Designing a minibinder against the bacterial RelE/StbE replicon stabilization toxin

Target sequence: MPYKLLYSETSMKQIRKLHPQIKPVVKSKIEKLQETPFDGKGLEKELAGFQSMRAKRFRIIYKIRGNDQTVEIHDVGHRKDIYELFKDAIAK

Starting binder sequence: MSVEEKRLGYYDLAKELAKRIINGELSEEAKKEGLEIMLKVIKAGTDEEVSEMYDRMKEFIEKNQ

All structures and changes in binding here are computed predictions, not measurements.

1. Problem: What does the swap Arg7→Gly do in the binder's first helix? Solution: Predicted affinity falls. Neither the starting design nor the mutant can be placed reliably on the target, so contacts offer no explanation. Glycine tends to destabilize helices, which may contribute. The starting design remains the running best.

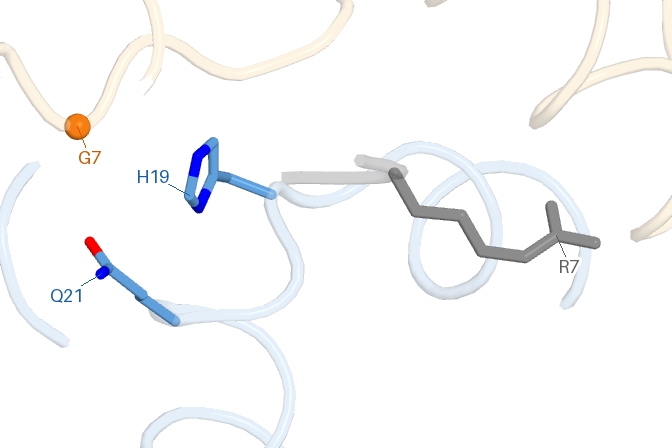
Arg7→Gly near target His19 and Gln21, with the old binder laid onto the new pose; the old side chain is gray, the new residue orange and the target residues blue. Dashes in these pictures mark polar contacts in a single prediction; the discussion ignores those that don't recur across predictions.

2. Problem: How does a charge reversal in the same helix, Lys15→Glu, fare? Solution: It is computed to be unfavorable. Again, neither version has a dependable position on the target, so the loss cannot be traced to any pair of charges. The binder keeps Lys15.

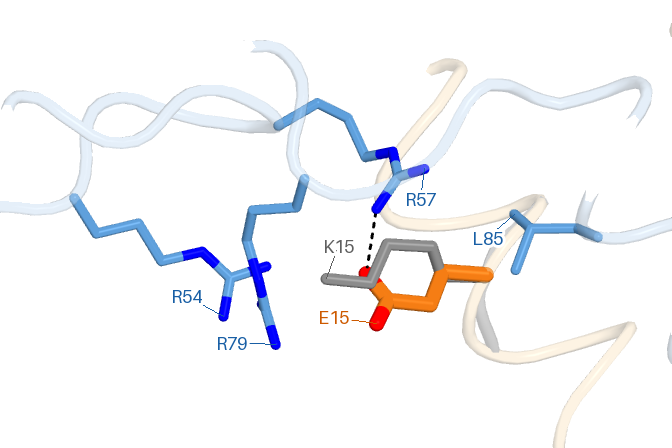
Lys15→Glu near target Arg54, Arg57, Arg79 and Leu85, with the old binder laid onto the new pose.

3. Problem: What follows from Ile42→Leu in the binder's second helix? Solution: Predicted affinity rises sharply. The binder now takes up a well-defined position, with Leu42 against target Leu47, Phe50 and Phe86. Leucine is the same size as isoleucine but branches farther from the backbone, which may suit both the helix and this hydrophobic patch. This mutant becomes the running best.

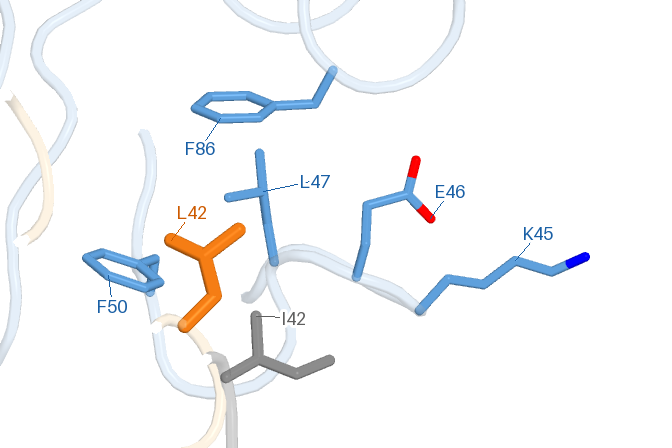
Ile42→Leu with target Lys45, Glu46, Leu47, Phe50 and Phe86.

4. Problem: With Leu42 in place, what does Lys15→Phe do in the first helix? Solution: The swap is computed to be strongly unfavorable. In the running best, Lys15 forms a salt bridge with target Asp75 and lies against target Leu85 and Phe86. The mutant has no reliable placement. Lysine offers a charged tip on a flexible hydrocarbon stem, and a bulky, neutral ring probably cannot serve this partly acidic, partly hydrophobic site.

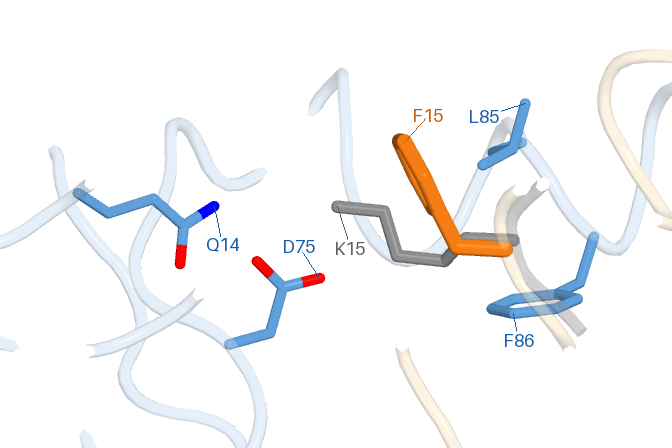
Lys15→Phe laid onto the earlier design's pose, beside target Gln14, Asp75, Leu85 and Phe86.

5. Problem: Arg7→Lys keeps a positive charge in the first helix; what is its effect? Solution: Predicted affinity falls steeply, and the binding arrangement becomes uncertain. Binder Arg7 sits near target Arg65, a pairing of like charges that does not explain why arginine is preferred. Positive charge alone appears insufficient, so arginine's reach or flat guanidinium group may matter.

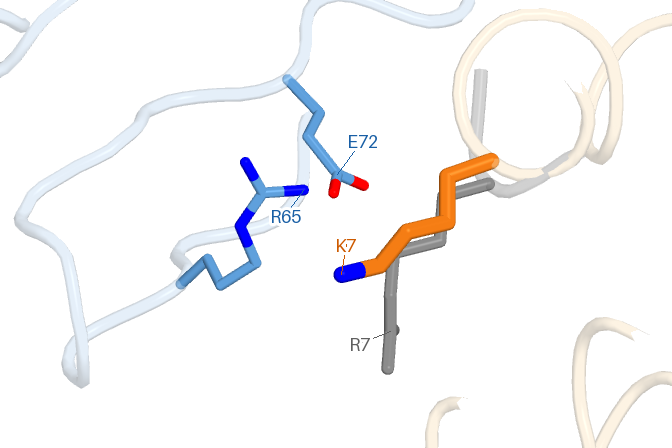
Arg7→Lys laid onto the earlier design's pose, beside target Arg65 and Glu72.

6. Problem: What happens with Tyr11→Lys, one turn along the same helix? Solution: This is computed to be highly unfavorable. Tyr11 rests against target Phe50, Ile61, His74, Asp75 and Phe86, and hydrogen-bonds to Asp75. With lysine, the binder can no longer be positioned with confidence. Although lysine could in principle pair with the aspartate, its slender chain probably cannot replace the broad packing surface of the ring.

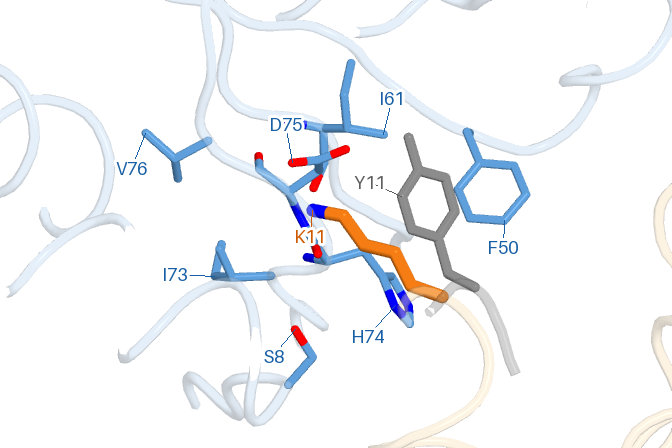
Tyr11→Lys laid onto the earlier design's pose, among target residues including Phe50, Ile61, His74 and Asp75.

7. Problem: Asp12→Glu lengthens an acidic side chain in the first helix; how does binding respond? Solution: Predicted affinity is essentially unchanged. Asp12 touches and hydrogen-bonds to target Thr10, whereas Glu12 gives this up and approaches the like charge of target Asp75. Elsewhere, binder Tyr11 trades contact with target Phe86 for Ile82, and binder Leu8 gains target Ser8. These shifts may offset one another. The running best keeps Asp12.

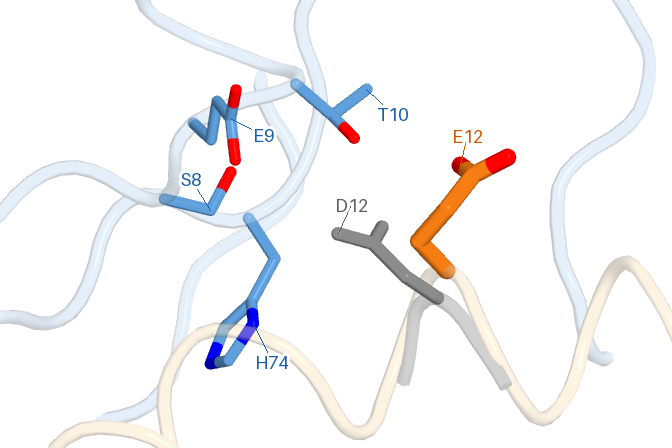
Asp12→Glu with target Ser8, Glu9, Thr10 and His74.

8. Problem: What does Arg7→Ile, which puts a hydrophobic side chain in the first helix, do? Solution: Predicted affinity falls a long way. The swap removes the positive charge near target Arg65, yet leaves the binder without a trustworthy placement. Glycine, lysine and isoleucine have each fared worse than arginine, suggesting a specific contribution that the contacts do not reveal.

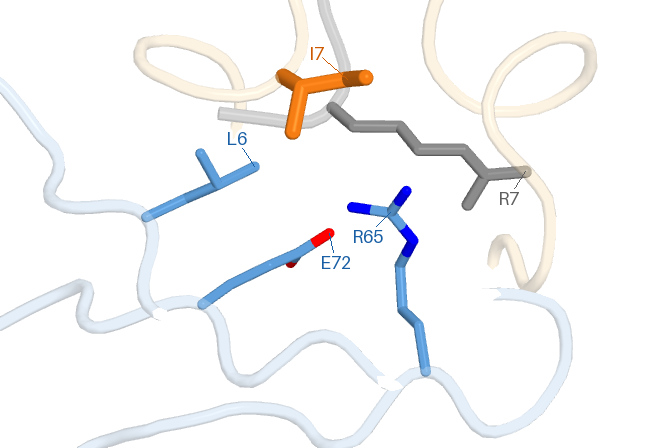
Arg7→Ile with target Leu6, Arg65 and Glu72.

9. Problem: How does the binder fare with Leu8→Phe in its first helix? Solution: The swap is computed to be very unfavorable. Leu8 nestles against Leu6 and Glu72 on the target's strands, while the mutant has no clear docking position. Both side chains are hydrophobic, so the likely difficulty is the size and rigidity of the ring.

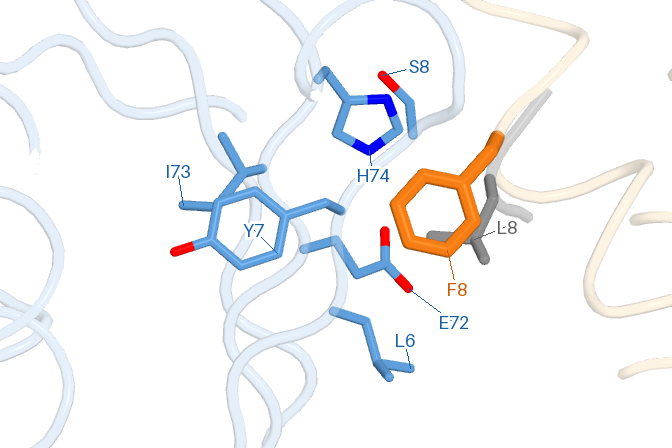
Leu8→Phe among target residues including Leu6, Tyr7, Glu72 and His74.

10. Problem: What comes of Ala44→Val in a binder loop? Solution: Predicted affinity falls. Either residue only grazes target Lys63, so direct contacts explain little. Elsewhere, binder Tyr10 loses its contacts with target Phe50 and Lys63, while binder Tyr11 and Lys15 gain target Ile82. The branched valine may disturb the loop and alter how the helices sit.

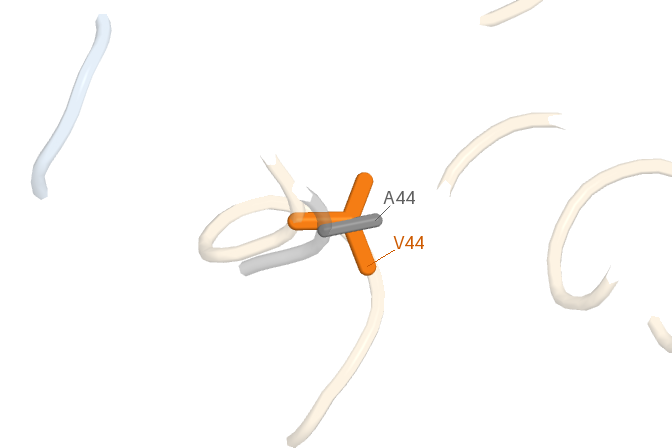
Ala44→Val, with no target residue close enough to be drawn.

11. Problem: What is the effect of Ile21→Thr, late in the first helix? Solution: It is computed to be unfavorable. Ile21 leans on target Ala89, which the smaller, more polar threonine hardly reaches. Binder Tyr11 and Ala14 also shift from target Phe86 to Ile82. Reduced hydrophobic contact with this target helix is a plausible cause.

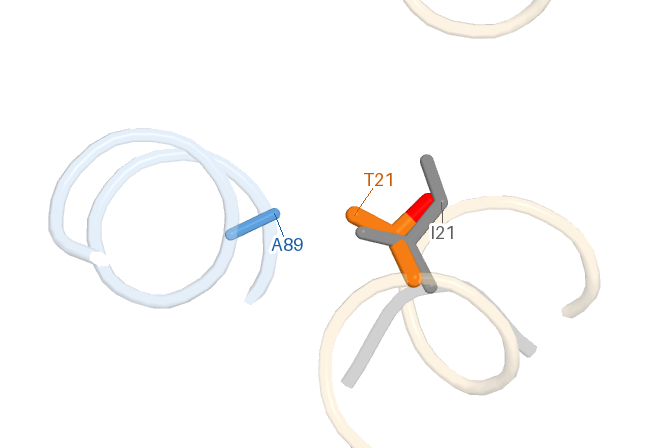
Ile21→Thr beside target Ala89.

12. Problem: Ala18→Met puts a longer side chain in the first helix; what results? Solution: Predicted affinity falls. Methionine meets the same target residues as alanine, Leu85 and Phe86, so the added bulk finds no new partner. Other contacts rearrange, with binder Tyr10 leaving target Phe50 and Lys63. Alanine may simply let the binder sit more snugly against the target helix.

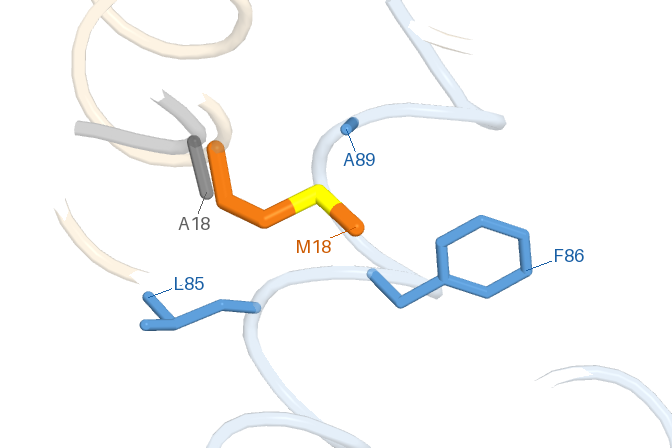
Ala18→Met with target Leu85, Phe86 and Ala89.

13. Problem: What does Ile22→Val do near the end of the first helix? Solution: The swap is computed to be favorable. Valine is one carbon smaller but touches the same target residues, Leu85, Asp88 and Ala89. The contacts therefore do not explain the gain, though the shorter side chain may fit more easily. Val22 joins Leu42 in the running best.

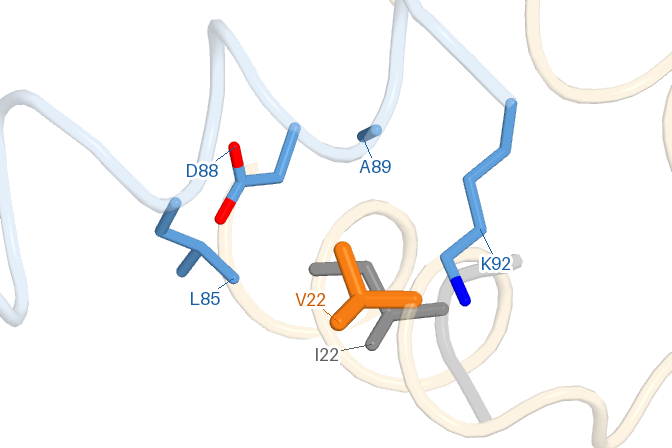
Ile22→Val with target Leu85, Asp88, Ala89 and Lys92.

14. Problem: How does Leu35→Ile in the second helix turn out? Solution: Predicted affinity rises. Both side chains lie against target Ile90, so no new partner accounts for the result. Moving the branch closer to the backbone may improve the local fit. Ile35 is carried forward with Val22 and Leu42.

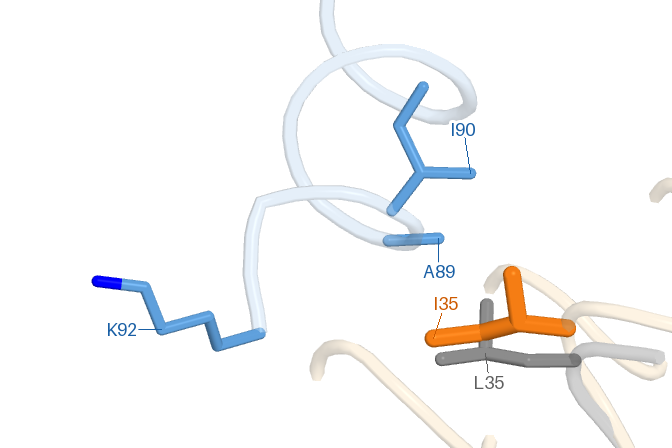
Leu35→Ile with target Ala89, Ile90 and Lys92.

15. Problem: On this running best, what follows from Leu8→Tyr in the first helix? Solution: It is computed to be unfavorable. Tyrosine keeps contact with target Leu6 but exchanges target Glu72 for Tyr7, and binder Asp12 comes near the like charge of target Glu9. Together with the phenylalanine mutant, this suggests that the site accommodates leucine better than an aromatic ring.

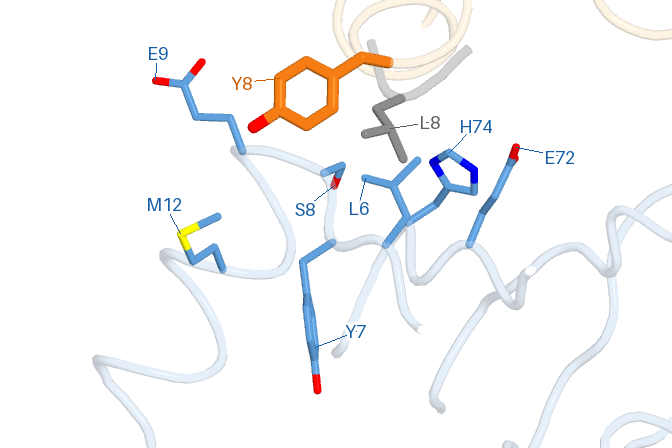
Leu8→Tyr among target residues including Leu6, Tyr7, Glu9 and Glu72.

16. Problem: What happens with Tyr10→Val in the first helix? Solution: Predicted affinity rises greatly. Tyr10 touches target Phe50 and hydrogen-bonds to target Lys63, whereas valine makes no consistent contact with the target. Binder Tyr11 now meets Lys63, giving up target Ile61 and Asp75, including its hydrogen bond. Binder Glu4 gains target Leu6, and binder Asp12 gains a hydrogen bond to the backbone of target Thr10. Removing the ring may let the helix settle into a better position. Val10 enters the running best.

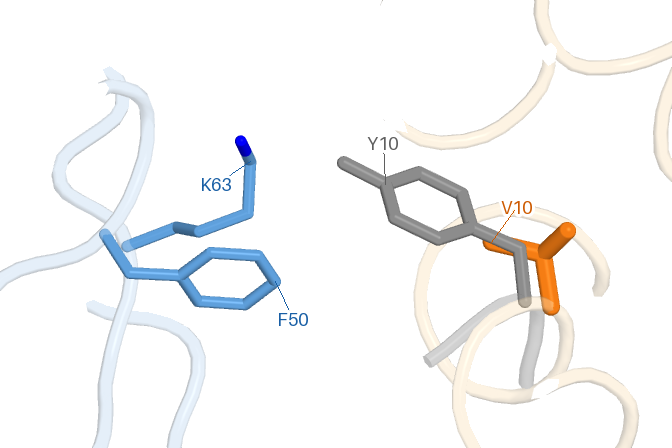
Tyr10→Val with target Phe50 and Lys63.

17. Problem: How does Lys15→Val in the first helix affect binding? Solution: The swap is computed to be unfavorable. Lys15 pairs with target Asp75 and lies along target Ile82 and Leu85. Valine touches Ile82 and Phe86 but cannot form the salt bridge, and binder Glu4 and Arg7 lose contact with target Leu6 and Arg65, respectively. Glutamate, phenylalanine and valine all lack lysine's positive charge, which may be their shared drawback. Lys15 stays.

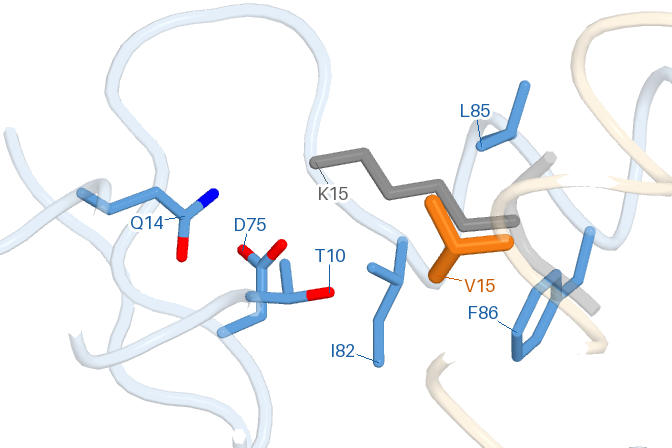
Lys15→Val among target residues including Asp75, Ile82, Leu85 and Phe86.

The best design overall carries Tyr10→Val, Ile22→Val, Leu35→Ile and Ile42→Leu. Its predicted affinity is far above that of the starting design, and its interface is modelled with confidence.

Final binder sequence: MSVEEKRLGVYDLAKELAKRIVNGELSEEAKKEGIEIMLKVLKAGTDEEVSEMYDRMKEFIEKNQ

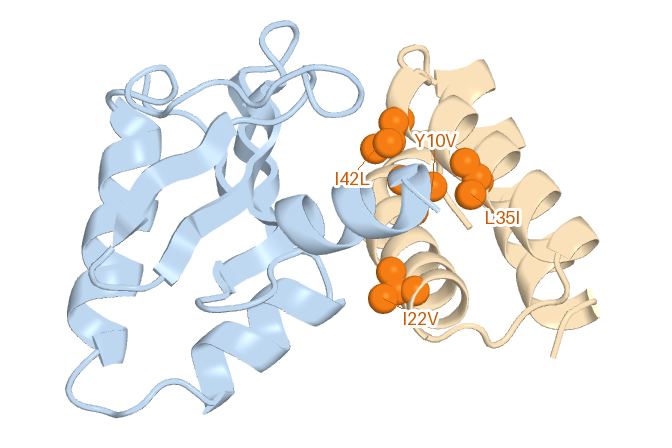
The whole final complex, with the target pale blue, the binder pale orange and the side chains that differ from the start as orange spheres.

The predictions favor a binder that covers the hydrophobic face of the target helix from Ile82 to Ile90 with closely fitted aliphatic side chains. On the binder, that means leucine at 42, which ends up against target Glu46 and Phe86, along with alanine at 18, isoleucine at 21 and 35, and valine at 22. Shape appears to matter here, since even moving a branch changes the computed outcome.

Along the target's strands, the predictions favor binder Leu8 against target Leu6 and Glu72, the ring of binder Tyr11 against target Phe50, Lys63 and His74, and binder Lys15 paired with target Asp75. They also favor arginine at binder position 7, despite neighboring target Arg65, and valine over tyrosine at 10, even at the cost of direct contacts. They disfavor aromatic rings at 8, lysine at 11, loss of the positive charge at 15, added bulk at 18 or 44, and a smaller, polar side chain at 21.